# Binding an exposed strand of an acyl dehydratase

An exposed β-strand poses a double chemical problem. Its backbone needs precisely placed hydrogen-bond partners, while the surrounding side chains, some greasy and some charged, each need a suitable neighbour. The target here, an acyl dehydratase from Solirubrobacterales, presents such a strand beside helices and loops. All structures and outcomes described are computed, not measured in a laboratory.

Target sequence: MADASHIGLEIDRFSFPVEAGKLREWAVAVGGQDVETVPLTFAAVASHHRDQAAMVAALDLDIRRVVVGSVDWEYRAPVRVGDTLTGARVVTGVRTNDRGMTFITIETALRRADGEVAIVQTDTVIELP

Starting minibinder, 66 residues: MREGEVYIITPDGEVRPAPPVSITIEPLDPDDPDRARIRIDFYDPEKDELPDPVGPNEGPIVPVLR

The predicted pose of the binder on its target:
Amino acid sequence: MADASHIGLEIDRFSFPVEAGKLREWAVAVGGQDVETVPLTFAAVASHHRDQAAMVAALDLDIRRVVVGSVDWEYRAPVRVGDTLTGARVVTGVRTNDRGMTFITIETALRRADGEVAIVQTDTVIELP
Amino acid sequence: MREGEVYIITPDGEVRPAPPVSITIEPLDPDDPDRARIRIDFYDPEKDELPDPVGPNEGPIVPVLR
Repeated sequence: MADASHIGLEIDRFSFPVEAGKLREWAVAVGGQDVETVPLTFAAVASHHRDQAAMVAALDLDIRRVVVGSVDWEYRAPVRVGDTLTGARVVTGVRTNDRGMTFITIETALRRADGEVAIVQTDTVIELP
Repeated sequence: MREGEVYIITPDGEVRPAPPVSITIEPLDPDDPDRARIRIDFYDPEKDELPDPVGPNEGPIVPVLR
């Protein structure tokens, strides 16, 4: 069960290569044309490079009672085909409401090779009682 | 997939609708439209209803935006 002692915990690190082939697959899936630029929604593909089991184990979650409350992407710097982003997921918030729902805020920083954070993804997941 | 909708791709490759409560897009830099924030909410605290599972074990959440 997640609690305030988990705040600051780094869940995992991963690499997210931005590949032309994956971008073309994405464009087909969303009904768009093949594009030269990385669309804003492409950051969702980063989830293929994360270890879901690491989050479940680190936070002692019962996955059957977990739902997504929100997803937030902040696009701070350009990302281009050929970039490899380094991702790091950190718990930044935990609170429980009067109904026993636990809200867990997880921040994923995706950094370019030059060290600049290009995308910050913030998820709020909810563990239900 | 249709523009303006949100989907989840399951681990076995199935595409499912994941209807949100709201989608917000706001600029981070008024001079650069590529610097933006996209937020999708699936839970409304003002309603006395639990959200449907759109959990981490369902795979990526895919907003179809233009």

Initially, binder residues A36 to Y43 run along target residues G69 to Y75, and later segments reach the target's helices. Substitutions are always in the binder, and each mutant is compared with the parent, the best design up to that point.

## The paired strand and its flanking loops

Provided R35L, P51V and P56A are present, the binder's hold is predicted to tighten, and this mutant becomes the parent. Binder A56 gains a backbone hydrogen bond to target V66, plausibly because alanine has the amide hydrogen that proline lacks. Binder L35 gives up arginine's hydrogen bond to the target's Y75 backbone, and position 51 loses contact with target V67. The new bond may outweigh these losses, but no substitution is tested alone.

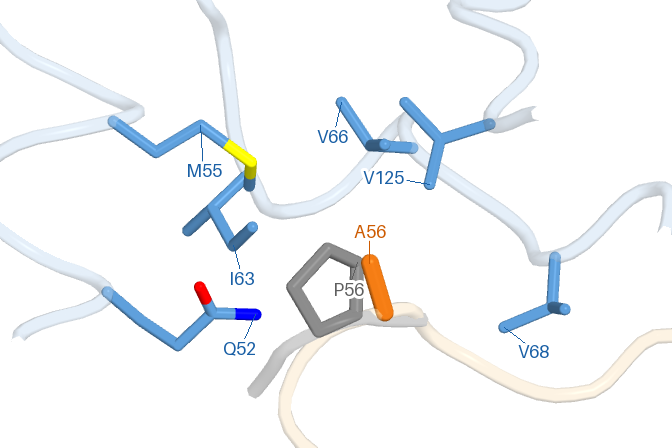
P56A near target Q52, M55, I63 and V66, with the old side chain gray, the new one orange and target residues blue. Each close-up shows one of several predicted models, with close polar atoms joined by dashes; a bond that most other predictions lack is treated as absent in the text.

The P60I complex is expected to be about as tight as the parent's, and the substitution is not kept. In this loop proline touches target H48, whereas isoleucine also reaches A44 and S47. Binder A56, however, loses its hydrogen bond to target Q52, which may cancel the added packing.

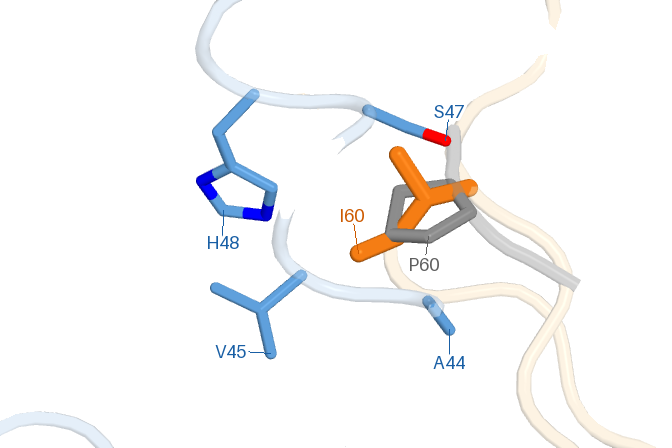
P60I beside target A44, V45, S47 and H48.

Against the parent, I38M, R39M and V54M together give weaker predicted binding. On the binder's strand, M39 loses the salt bridge to target D72 and the hydrogen bond to S70, while M38 adds contact with target T41. Binder positions 38 and 54 keep their backbone bonds. Either the lost polar contacts or the flexibility of methionine in place of β-branched residues could contribute.

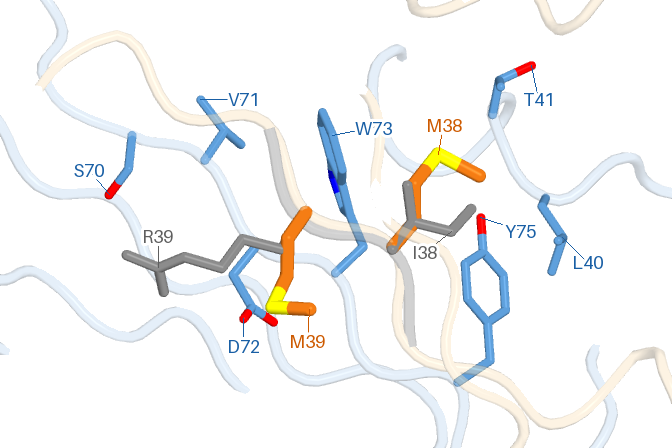
I38M and R39M among target L40, T41, S70, D72 and W73.

The binder with F42H is predicted to underperform the parent. Just beyond the binder's strand, histidine lies against target V68 and G69 and bonds to the G69 backbone, as phenylalanine does. Since these contacts persist, the likely inference is that a more polar ring suits this nonpolar patch less well.

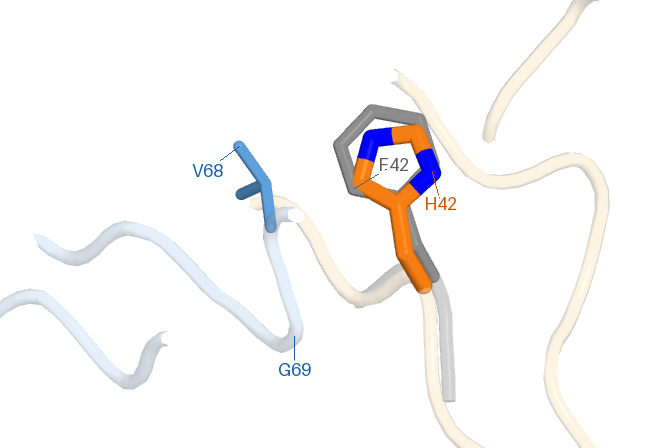
F42H against target V68 and G69.

## The polar face and the ends of the strand

With R37F, D48W and N57I, modelled binding comes out weaker than for the parent. The new aromatic residues still touch target D72 and R99, respectively, but cannot form the salt bridges of their predecessors. Binder Y43 also loses its backbone bond to target G69, while position 57 stays against target I63. Lost charge pairing is a reasonable explanation, although the effects cannot be separated.

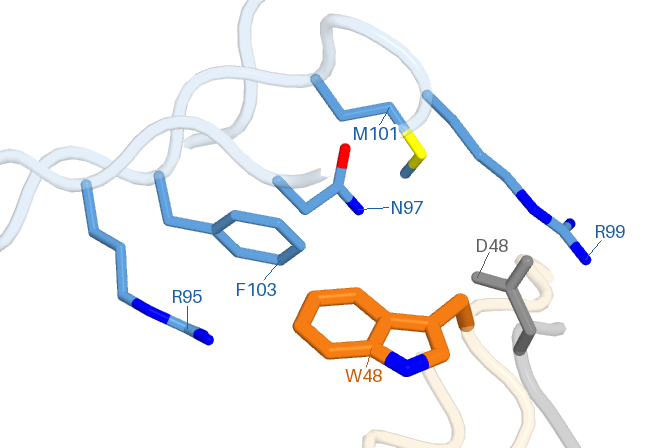
D48W near target R95, N97 and R99.

For R39N with V54I, the predicted verdict is neutral, so the parent stands. Binder N39 replaces arginine's interactions with target S70 and D72 by a hydrogen bond to D72, and binder I54 preserves the backbone bond to target V68. The salt bridge from position 39 thus seems dispensable, at least when a polar contact remains.

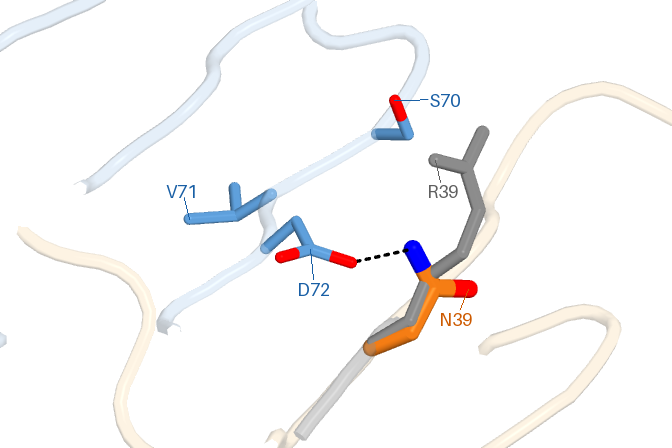
R39N beside target S70, V71 and D72.

When A36Q and R39N are present, the binder's hold is expected to stay about the same, and neither is carried forward. Asparagine again hydrogen-bonds to target D72. Binder Q36 keeps the backbone pairing with target Y75 and adds contact with target L40, suggesting that this end of the strand has room for a longer side chain.

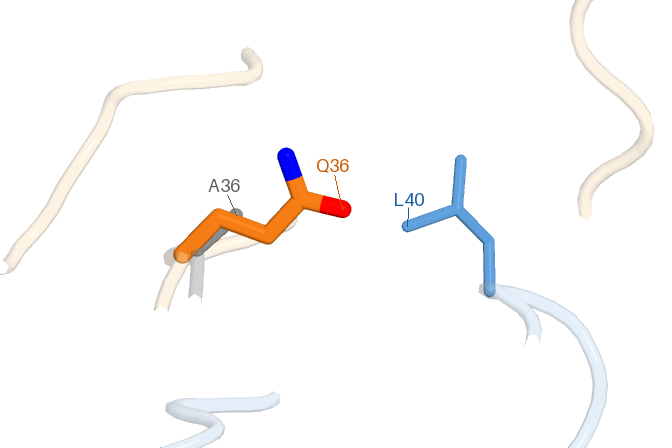
A36Q next to target L40.

The L35Q mutant is modelled to bind about as tightly as the parent, which keeps its leucine. This loop residue shifts its contact from target A77 to R76. Tolerance of both a greasy and a polar side chain suggests a partly exposed position.

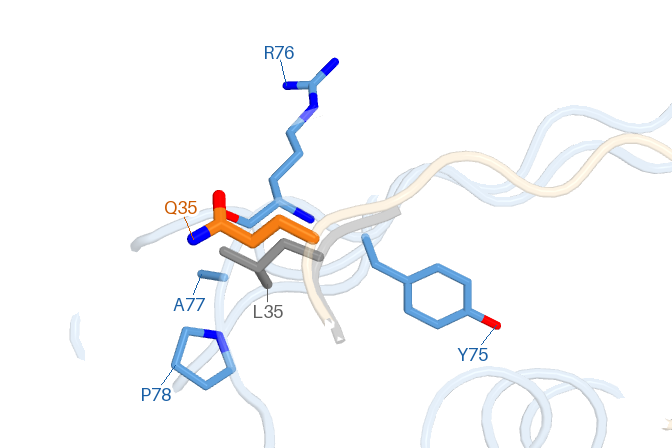
L35Q alongside target Y75, R76, A77 and P78.

Relative to the parent, L28M with R66I is weaker in predicted binding. Methionine rests on target E74, as leucine does, and the binder's terminal residue 66 has no lasting target contact in either form. The contacts do not explain this result.

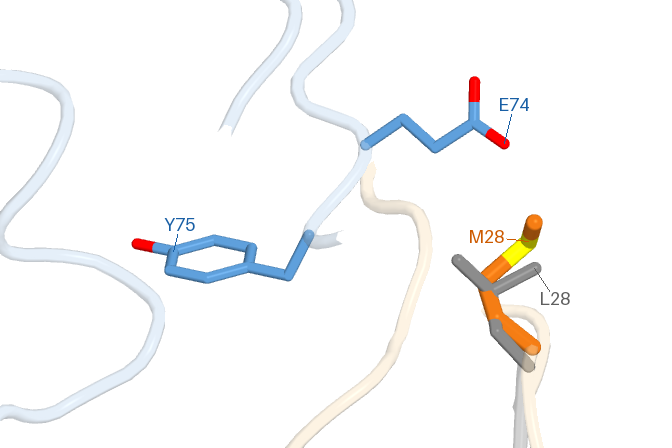
L28M near target E74 and Y75.

The binder with D34V and D41N falls short of the parent in computed binding. Before and after substitution, loop position 34 only grazes target L40 and Y75, and strand position 41 only grazes target G69 and S70. Binder R39 does lose its hydrogen bond to target S70, so the aspartates may matter indirectly, perhaps by organizing their neighbours.

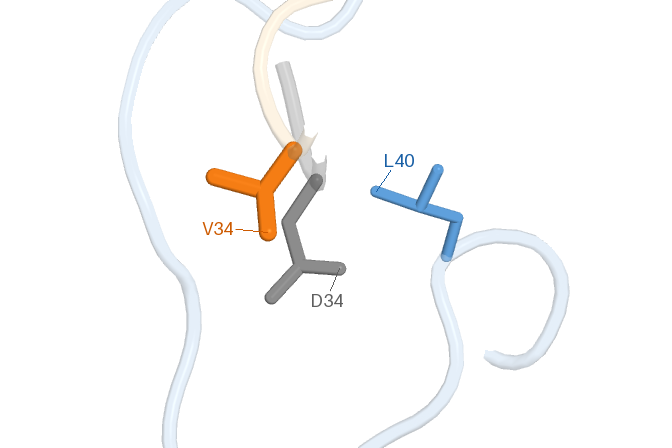
D34V near target L40.

## Nonpolar surfaces beside the strand

With I23L and N57D, predicted binding comes out stronger than for the parent, and both are carried forward. Binder residue 23, on another strand, makes no persistent target contact before or after. Loop residue D57 touches target I63 just as asparagine does, and binder F42 loses its packing against target G69. These contacts offer no clear reason for the gain, and neither substitution can claim it alone.

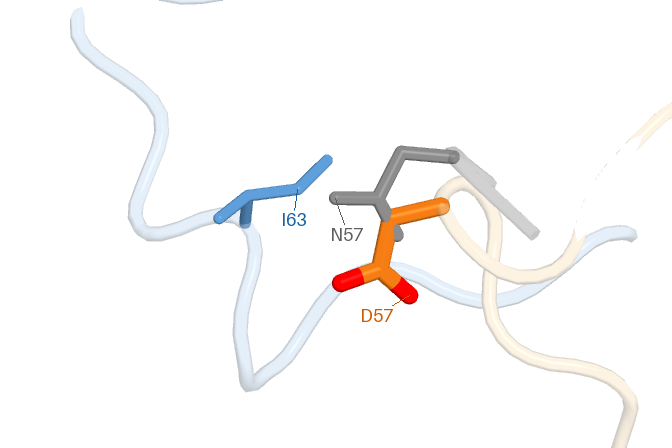
N57D beside target I63.

For A36F, G55S and V62R, the computed verdict on binding is unfavorable. Binder F36 adds packing against target Y75, R62 reaches target V30 as well as W26, and S55 remains at the fringe of the interface. The added contact may be outweighed by placing a charge against nonpolar helix residues, or by losing glycine's backbone freedom in the loop.

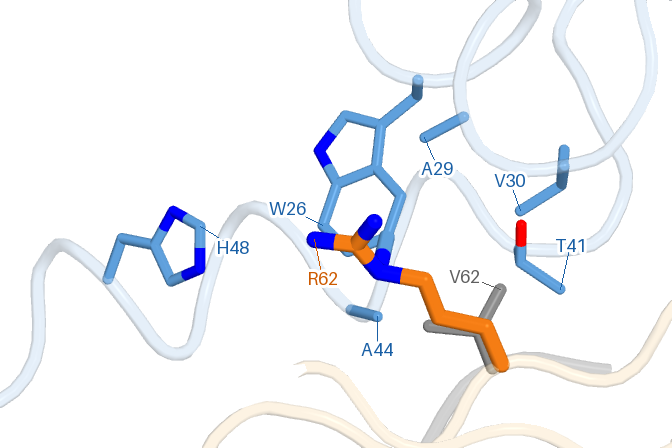
V62R among target W26, A29, V30 and nearby helix residues.

Given L28A and L50F, the binder's hold is predicted to loosen. Alanine no longer reaches target E74, while phenylalanine touches the same target residues as leucine, V67 and I126. Binder P53 loses contact with target V67, and binder D48 loses its backbone hydrogen bond to target R99. The ring may displace its loop, though the shortening at position 28 could equally matter.

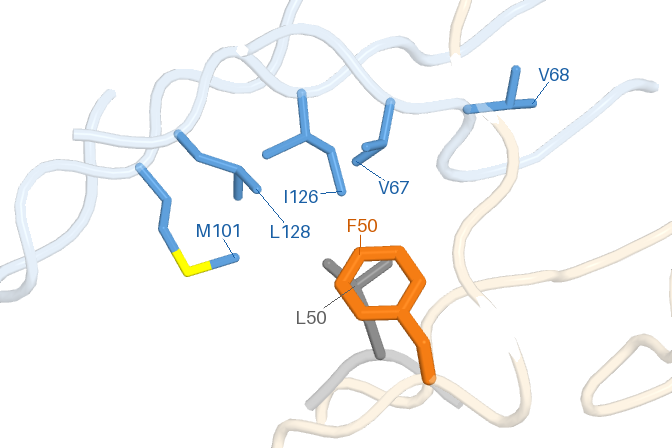
L50F near target V67, M101, I126 and L128.

The I40H complex is expected to be less tight than the parent's. In mid-strand, histidine retains the backbone bond to target V71 and the contact with W73, and adds packing on V71. Binder I38 and L65, however, both lose contact with target L40. A polar ring probably fits this hydrophobic site poorly and shifts the surrounding packing.

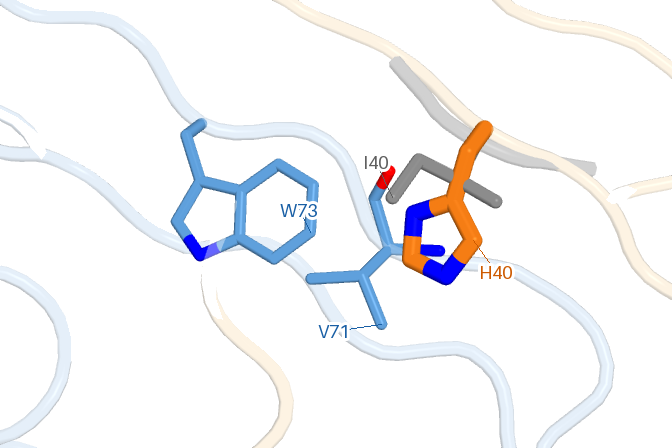
I40H against target V71 and W73.

## The outer loops and their strand neighbours

Compared with the parent, P45E gives stronger predicted binding, and this mutant becomes the parent. Proline in this loop has no stable target contact, whereas glutamate forms a salt bridge with target R95. The gain belongs to this single substitution, and the new charge pair is its most likely cause.

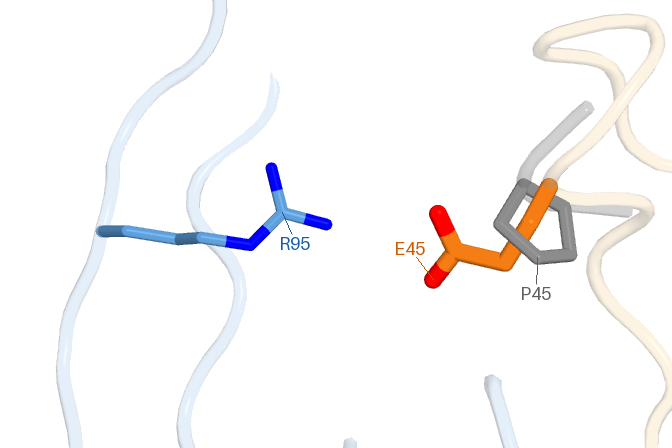
P45E beside target R95.

The binder with I38F, Y43W and A56L is expected to underperform the parent. Binder F38 trades target L40 for T41, and W43 keeps tyrosine's contacts. Binder L56 reaches target M55, I63 and V125 but loses the hydrogen bond to Q52. The salt bridge from binder E45 to target R95 also disappears, suggesting that the combined bulk disturbs polar pairing.

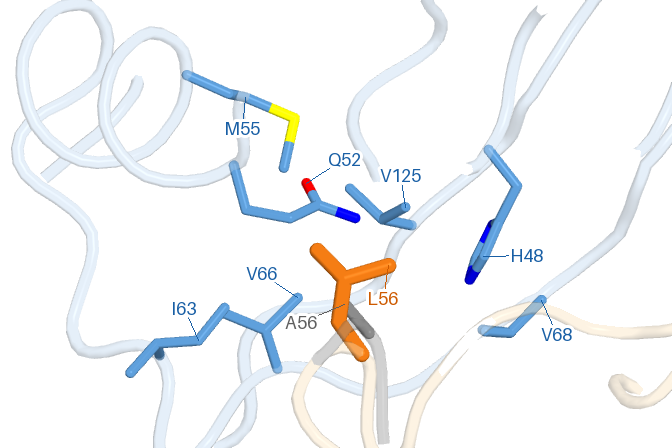
A56L among target Q52, M55, I63, V66 and V125.

## The interface as a whole

The best design carries I23L, R35L, P45E, P51V, P56A and N57D. It is predicted to bind far better than the starting design, and its interface is modelled with confidence.

Final sequence: MREGEVYIITPDGEVRPAPPVSLTIEPLDPDDPDLARIRIDFYDEEKDELVDPVGADEGPIVPVLR

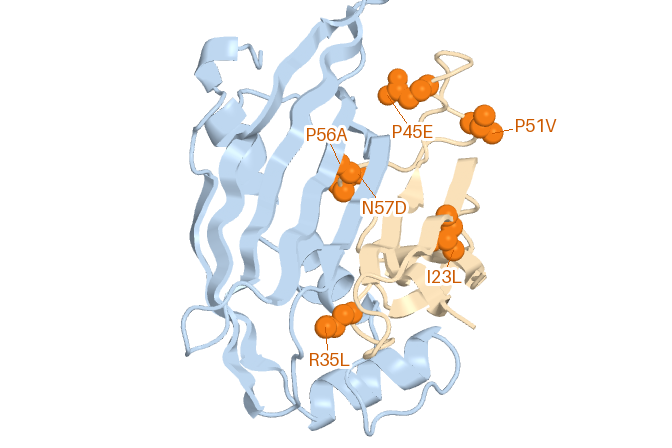
The final complex, with the target pale blue, the binder pale orange and side chains that differ from the start as orange spheres.

The predictions favor a binder built around backbone pairing. Binder positions 36, 38, 40, 42 and 43 bond to target Y75, W73, V71 and G69, and binder positions 54 and 56 extend the pairing to target V68 and V66. Position 56 appears best served by a small residue with a free amide hydrogen. Hydrophobic side chains support this arrangement, with binder I38 and I40 on target W73, F42 on target V68, and Y43 on target M101, F103 and I126.

Around this core, the predictions favor complementary charges: acidic residues at binder positions 45 and 48 for target R95 and R99, and probably arginine at 37 for target D72. Binder positions 35 and 60 allow some variation, and 39 accepts asparagine. They disfavor histidine at 40 or 42 and, on the less certain evidence of combined substitutions, a charge at 62 or bulky replacements that gain packing at the expense of hydrogen bonds and salt bridges.